The target is a bacterial chorismate mutase.

Target sequence: MLKPLLFNFGMLALLSGQALADTVLTEQNLSRLESALPQLAKIQQDDVGSLQHVRLQRHCDWPRHAREVRAQQQGKDYLVEVDKILASHQLNAAMFMELSAKGSWPVLESLQPVLSITRQTLPFLPQVQRQQAEQFLAQTDNMTTVIGPCLSDADKVALGQQRQRLINLATRLPGSILPAQAANLTP

Starting nanobody, numbered sequentially along the chain: QVQLVESGGGLVQPGGSLRLSCAASGFTFSLYVMSWVRQAPGEGFEWVSSISSKGRTRDGDSAKGRFTTSRDDAKNTLYLQMSNLQPEDTGVYYCATNNSGDEETFKFSWGQGTQVTVSS

Predicted complex (target, then binder):
């Protein structure tokens, strides 16, 4: 082996390690989220309010997203309990925000035909149903527009490998905007 | 609790006809847009048609000229009359609406589907 190549072995190992660790969507983190799910599901939904009205700002700063989302919610006593549960599973608010946002990507992709149907039916909808459909479209368009540019190549690989697991997980989280039948929309 | 139950699927030869039904409960059916969607094996969902609360229809390209969507608000039932069926019409047909039973939460409600198979 040439001496220049031996000199760079430490650099190659560091780059390989960083590439392997440049996604939040690891087996370990998904297992942590799944283990926290039963406790998170017990949190009172009346205090959380509807997540349909939550909007993400256009950036990829996940600690900042976590703060911004929480600022849009009313009744913050449950957030102390959420943070306690997350910490007991070796998660924090920023990691949870990033896992949840990026982990929703396979569901957002599967919903594209439903989004098309919803757009096509808007002119037929009475006021109440139209307002509901418009909120659904606005939420999913916002998530798609914000999350998509934040996906690294490592994220995209993980999303492909964990597709069904992430779809199942997303439909069981509290306050999911996804219908229960959406978990059965996978190819 | 919203429930949608499709029926009337089956095996038909090319050029044949079927009438699908969707029995709805758990919401005020007459106030909502109802849709038919389908999924061929290994493919995504395709919009077939929608019908407004006033009975106006919009059809996808696959349905134009061959399928007729109707509703009976007294029976809480959505219908799809399919004619001149071809092998590419094979798939699971779903009835859908955007009513969740919870006016504060939007989600899309789907039935379990009914299988339509068009083959010689």
């Amino acid at each position: 082996m040439l001496k220049p190549l031996l000199f760079n072995f430490g650099m190659l190992a560091l780059l390989s390690g960083q590439a392997l660790a440049d996604t939040v969507l690891t087996e370990q983190n998904l297992s942590r989220l799944e283990s926290a799910l039963p406790q998170l599901a017990k949190i009172q939904q009346d205090d959380v309010g509807s997540l349909q009205h939550v909007r993400l700002q256009r950036h990829c700063d996940w600690p900042r997203h976590a703060r911004e989302v929480r600022a849009q919610q009313q009744g913050k006593d449950y957030l102390v309990e959420v943070d306690k549960i997350l910490a007991s599973h070796q998660l924090n608010a920023a990691m949870f925000m990033e896992l949840s946002a990026k982990g929703s990507w396979p569901v957002l992709e599967s919903l594209q035909p439903v989004l098309s149907i919803t757009r096509q039916t808007l002119p037929f909808l009475p006021q109440v149903q139209r307002q509901q459909a418009e909120q659904f479209l606005a939420q999913t368009d916002n998530m798609t527009t914000v999350i998509g540019p934040c996906l690294s190549d490592a994220d995209k690989v993980a999303l492909g490998q964990q597709r069904q697991r992430l779809i199942n997980l997303a439909t069981r989280l509290p306050g999911s905007i996804l219908p229960a039948q959406a978990a059965n929309l996978t190819p | 609790q919203v429930q949608l139950v499709e029926s009337g699927g089956g095996l038909v030869q090319p050029g044949g006809s079927l009438r699908l039904s969707c029995a709805a409960s758990g919401f005020t059916f007459s106030l909502y847009v109802m849709s038919w969607v389908r999924q061929a094996p290994g493919e995504g969902f395709e919009w077939v048609s929608s019908i407004s609360s006033k009975g106006r229809t919009r059809d996808g390209d696959s349905a134009k000229g061959r399928f007729t969507t109707s509703r009976d608000d007294a029976k809480n039932t959505l219908y799809l009359q399919m004619s001149n069926l071809q092998p590419e019409d094979t798939g699971v047909y779903y009835c859908a609406t955007n009513n969740s039973g919870d006016e504060e939460t939007f989600k899309f409600s789907w039935g379990q589907g009914t299988q339509v198979t068009v083959s010689s």

All structures and effects on binding described here are computed, not measured.

Trial 1 makes N98A in the binder's CDR3, where Asn98 only grazes the target's Leu125 and Gln129. The mutation is predicted to be tolerated, and the starting design remains the incumbent. Ala98 has no lasting contact with the target, which suggests that the asparagine contributes little at this stage.

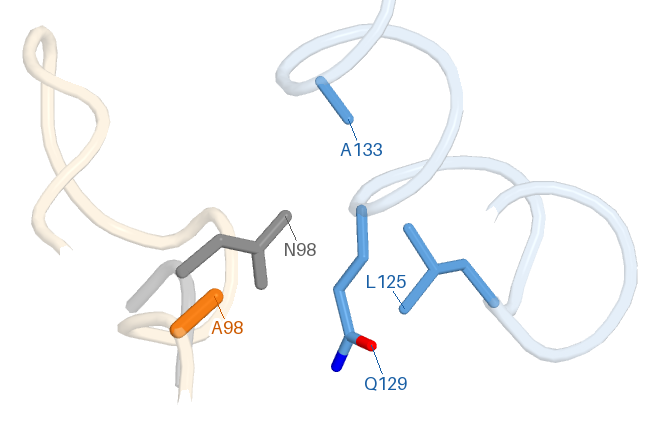
N98A near target Leu125, Gln129 and Ala133, with the old side chain in gray, the new one in orange and target residues in blue. These views use one predicted model apiece and draw its polar contacts as dashes; a bond that most other predictions lack is treated as absent in the text.

Trial 2 makes R58V in CDR2. Arg58 lies against the target's Gln120 and Phe124, hydrogen bonding to both the backbone and side chain of Gln120. Predicted binding is essentially unchanged, so the incumbent stays. The binder shifts, and Val58 touches only Phe124. The hydrogen bonds appear dispensable when a compact hydrophobic side chain can still meet that ring.

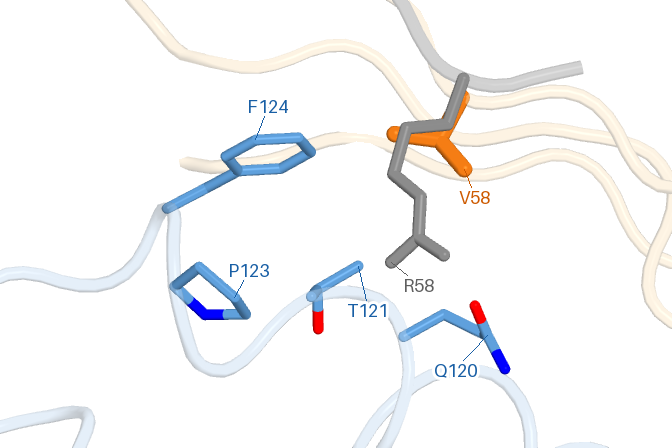
R58V beside target Gln120 and Phe124.

Trial 3 makes F106Y in CDR3, where Phe106 rests against the target's Gln132, Ala133 and Phe136. This is predicted to strengthen binding, and the variant becomes the incumbent. Tyr106 keeps those contacts and also reaches the target's Thr118, forming a hydrogen bond. The likely benefit is that the hydroxyl finds a polar partner at no cost to aromatic packing.

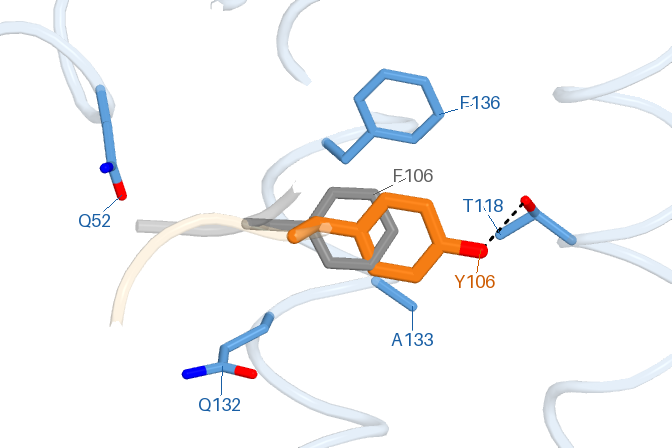
F106Y among target Thr118, Gln132, Ala133 and Phe136.

Trial 4 combines T105V, Y106V and K107R in CDR3. Thr105 hydrogen bonds to the target's Gln52, Tyr106 holds the site just described, and Lys107 has no consistent partner. The set is predicted to impair binding and is dropped. No reliable bound arrangement emerges. Losing the tyrosine ring and hydroxyl is a plausible cause, but its effect cannot be separated from the other mutations.

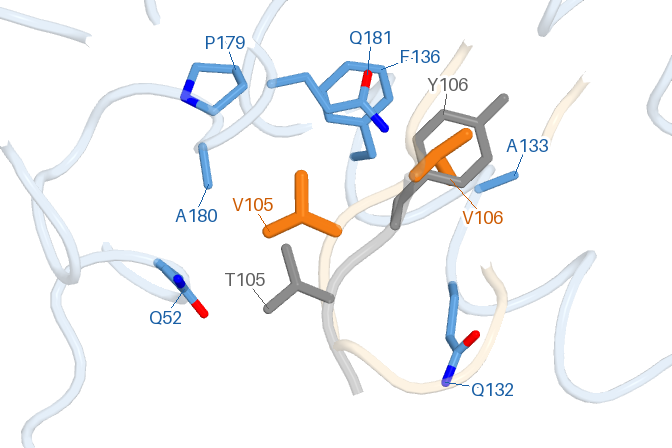
Y106V and T105V with target Gln52, Gln132, Ala133 and Phe136.

Trial 5 makes V33K in CDR1, where Val33 nestles against the target's Thr121, Phe124 and Leu125. The mutation is predicted to be severely damaging and is not kept. The binder can no longer be placed with confidence, probably because a long, charged side chain is costly to bury in this largely hydrophobic patch.

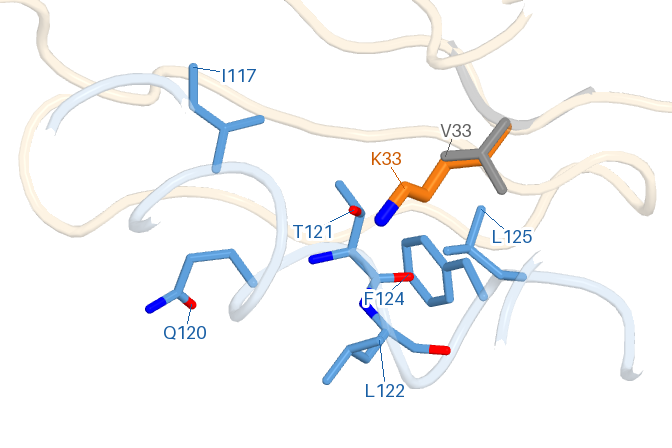
V33K laid onto the earlier design's pose, near target Thr121, Phe124 and Leu125.

Trial 6 makes R58W. In the incumbent, Arg58 bonds to the backbone of the target's Gln120 and leans on Phe124. The change is predicted to weaken binding, and arginine stays. Trp58 touches Phe124, but the binder moves, and its Ser50 and Ser52 lose that ring while its framework picks up the target's Ile177 and Pro179. Since valine is tolerated here, the bulk of tryptophan is a likelier problem than the missing hydrogen bond.

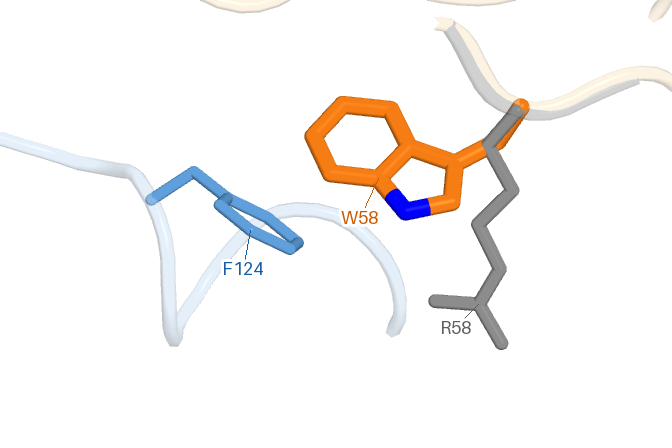
R58W beside target Phe124, with the old binder laid onto the new pose.

Trial 7 combines V33F in CDR1, S52W in CDR2 and F108H in CDR3. On the target, Val33 meets Thr121, Phe124 and Leu125, Ser52 meets Phe124, and Phe108 covers Val114 and Ile117. Together the mutations are predicted to destabilize the complex greatly, and none is retained. There is no dependable pose to inspect. The larger rings may crowd Phe124, or histidine may suit an aliphatic surface poorly.

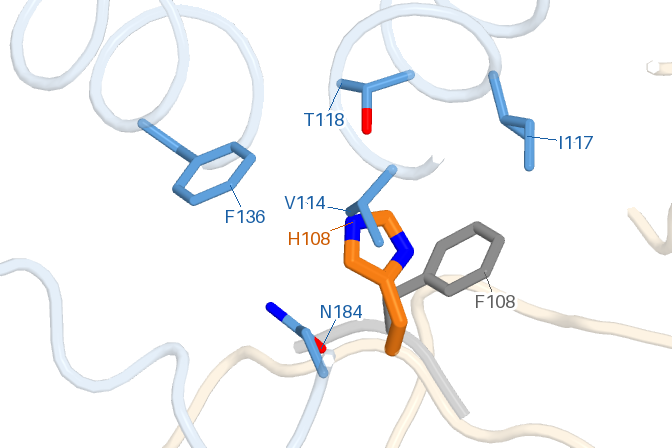
F108H laid onto the earlier design's pose, near target Val114 and Ile117.

Trial 8 makes F108V alone, replacing the ring that covers the target's Val114 and Ile117. It is predicted to improve binding and joins F106Y in the incumbent. Val108 retains the Val114 contact. Elsewhere, binder Arg58 gains packing against Gln120, while binder Trp47 loses Ile117 and Glu104 loses a backbone hydrogen bond to Gln132. These contacts do not clearly explain the gain, though a smaller hydrophobic residue may sit more easily against the target helix.

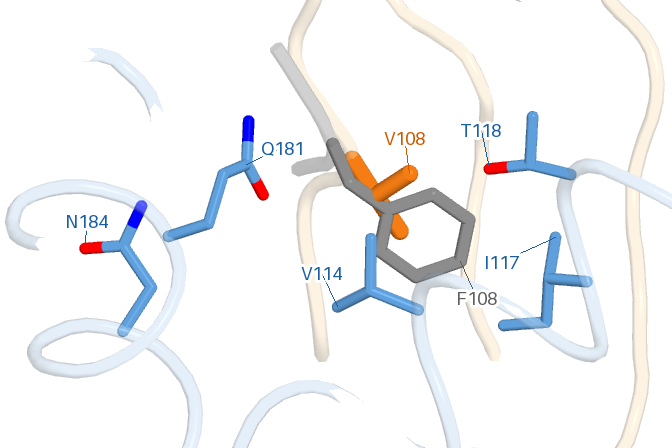
F108V facing target Val114, Ile117 and Thr118.

Trial 9 combines S50W and R58P in CDR2 with T105I in CDR3. Ser50 brushes the target's Thr121 and Phe124, Arg58 engages Gln120 and Phe124, and Thr105 skims Gln132 and Ile177. The combination is predicted to be damaging, and the incumbent stands. In a shifted pose, Trp50 bonds to Gln120 and presses on Thr121 and Phe124, Ile105 meets the target's Gln52, and Pro58 scarcely reaches Gln120. Binder Val37 and Val108 lose Ile117 and Val114 respectively, so the new contacts may come at the expense of more useful hydrophobic ones.

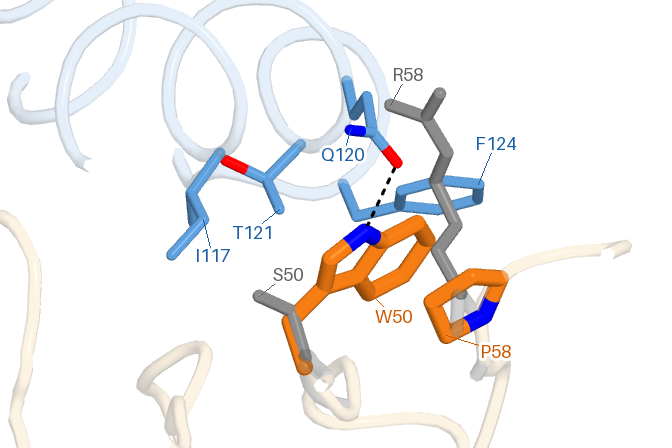
R58P and S50W near target Gln120, Thr121 and Phe124, with the old binder laid onto the new pose.

Trial 10 makes V108P, at the valine touching the target's Val114. This is predicted to weaken binding sharply, so valine stays. Pro108 still touches Val114, and the small contact changes elsewhere in CDR3 do not account for so large a loss. Proline restricts the backbone and removes its amide hydrogen, which may strain the base of the loop.

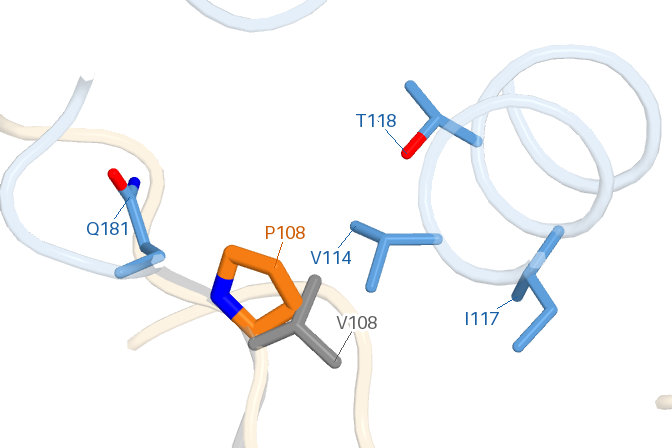
V108P near target Val114 and Ile117.

Trial 11 makes S35D in CDR1, where Ser35 sits against the target's Ile117. The mutation is predicted to destabilize the complex and is set aside. Asp35 keeps Ile117 and even adds packing and a hydrogen bond with the target's Thr121. Stripping water from a carboxylate beside a hydrophobic residue probably costs more than that bond returns.

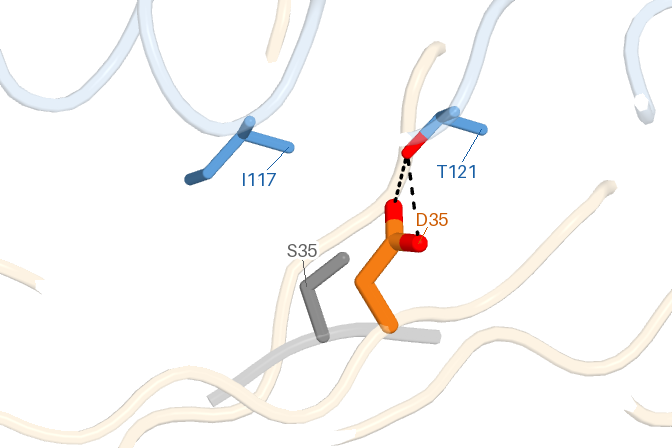
S35D beside target Ile117 and Thr121.

Trial 12 makes R58K, replacing the arginine that hydrogen bonds to the target's Gln120 and lies along Phe124. The swap is predicted to be tolerated without clear gain, and the incumbent keeps arginine. Lys58 reproduces the hydrogen bonds and the Phe124 contact, as might be expected of another long, flexible, positive side chain.

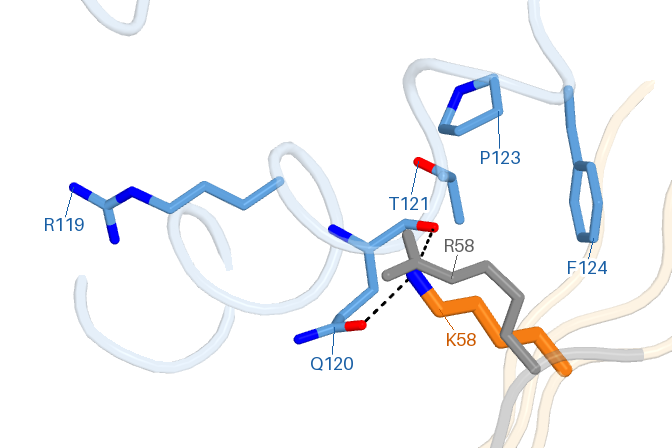
R58K with target Gln120 and Phe124.

Trial 13 makes Y106S. Tyr106 bonds to the target's Thr118 and fits against Gln132, Ala133 and Phe136. The mutation is predicted to impair binding severely and is discarded. The variant has no well-defined placement on the target. Serine offers a hydroxyl but is presumably too short to fill the ring's space or reach the same partner.

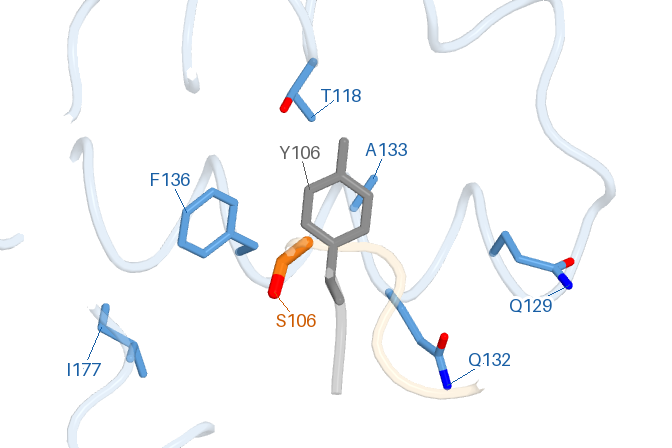
Y106S with target Thr118, Gln132, Ala133 and Phe136.

Trial 14 makes R56F in CDR2, where Arg56 touches the target's Phe124. The effect on binding is predicted to be neutral, leaving the incumbent in place. Phe56 touches the same residue, so an aromatic pairing seems to offer no more here than arginine does.

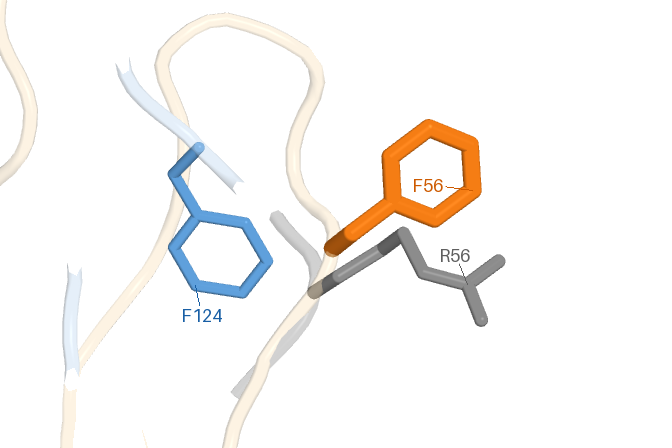
R56F next to target Phe124.

Trial 15 makes Y106L, again at the tyrosine spanning the target's Thr118, Gln132, Ala133 and Phe136. It is predicted to weaken binding, and tyrosine stays. Leu106 holds Ala133 and Phe136 but loses Gln132 and Thr118, including the hydrogen bond. Hydrophobic bulk seems to do part of the job, consistent with a milder loss than for serine.

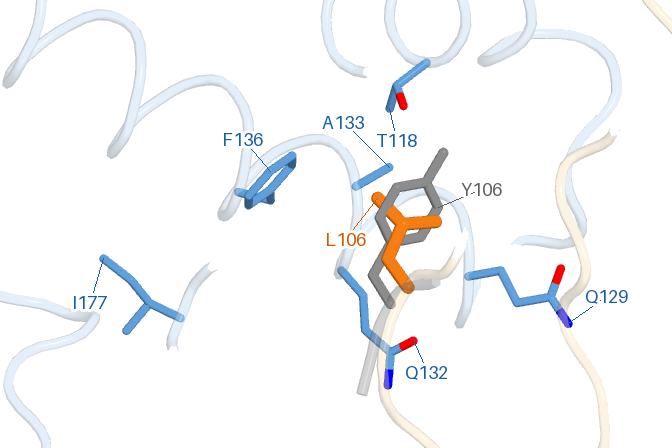
Y106L among target Thr118, Gln132, Ala133 and Phe136.

Trial 16 combines N99H, S100L and G101D in CDR3. Asn99 lightly touches the target's Gln129, while Ser100 and Gly101 make no sustained contact. The set is predicted to be advantageous and enters the incumbent. Leu100 settles against the target's Gln129 and Gln132, whereas His99 only brushes Gln129 and Asp101 only brushes Ala183. Binder Tyr106 gains a backbone hydrogen bond to the target's Asn184, and binder Glu103 loses one to Gln132. Added leucine packing or a reshaped loop could explain the gain, but no mutation can be credited alone.

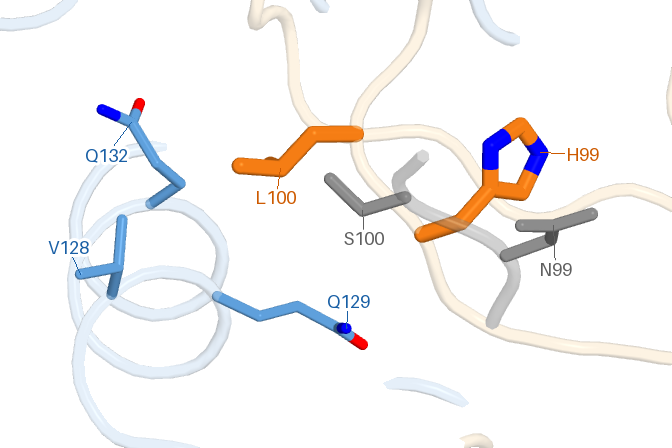
S100L and N99H near target Val128, Gln129 and Gln132.

The best design overall carries N99H, S100L, G101D, F106Y and F108V. It is predicted to bind far better than the starting nanobody, with moderate confidence in the modelled interface.

Final sequence: QVQLVESGGGLVQPGGSLRLSCAASGFTFSLYVMSWVRQAPGEGFEWVSSISSKGRTRDGDSAKGRFTTSRDDAKNTLYLQMSNLQPEDTGVYYCATNHLDDEETYKVSWGQGTQVTVSS

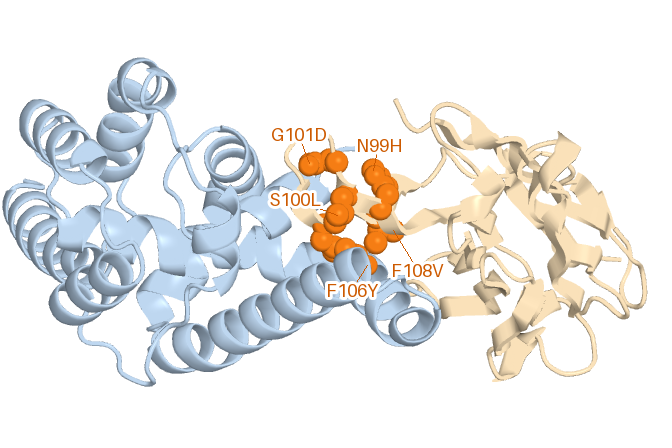
The final complex, with the target in pale blue, the binder in pale orange and side chains that differ from the start as orange spheres.

The predictions favor a binder built around tyrosine at position 106, with its ring against the target's Gln132, Ala133 and Phe136 and a hydrogen bond to Thr118. They also favor compact hydrophobic residues along the target surface from Val114 to Leu125, with Val108 toward one end and Val33 at the other. His99, Leu100 and Asp101 are favored as a group, in a loop that meets the target's Gln129 and Gln132 and brings binder positions 106 to 108 against Asn184. Binder positions 56 and 58, beside the target's Phe124, are more permissive, accepting arginine or phenylalanine at 56 and arginine, lysine or valine at 58.

The predictions disfavor lysine at binder position 33, aspartate at 35, tryptophan at 58, proline at 108 and loss of the ring at 106. Extra contacts appear to offer little when they require burying a charge or pushing the binder off its hydrophobic footing.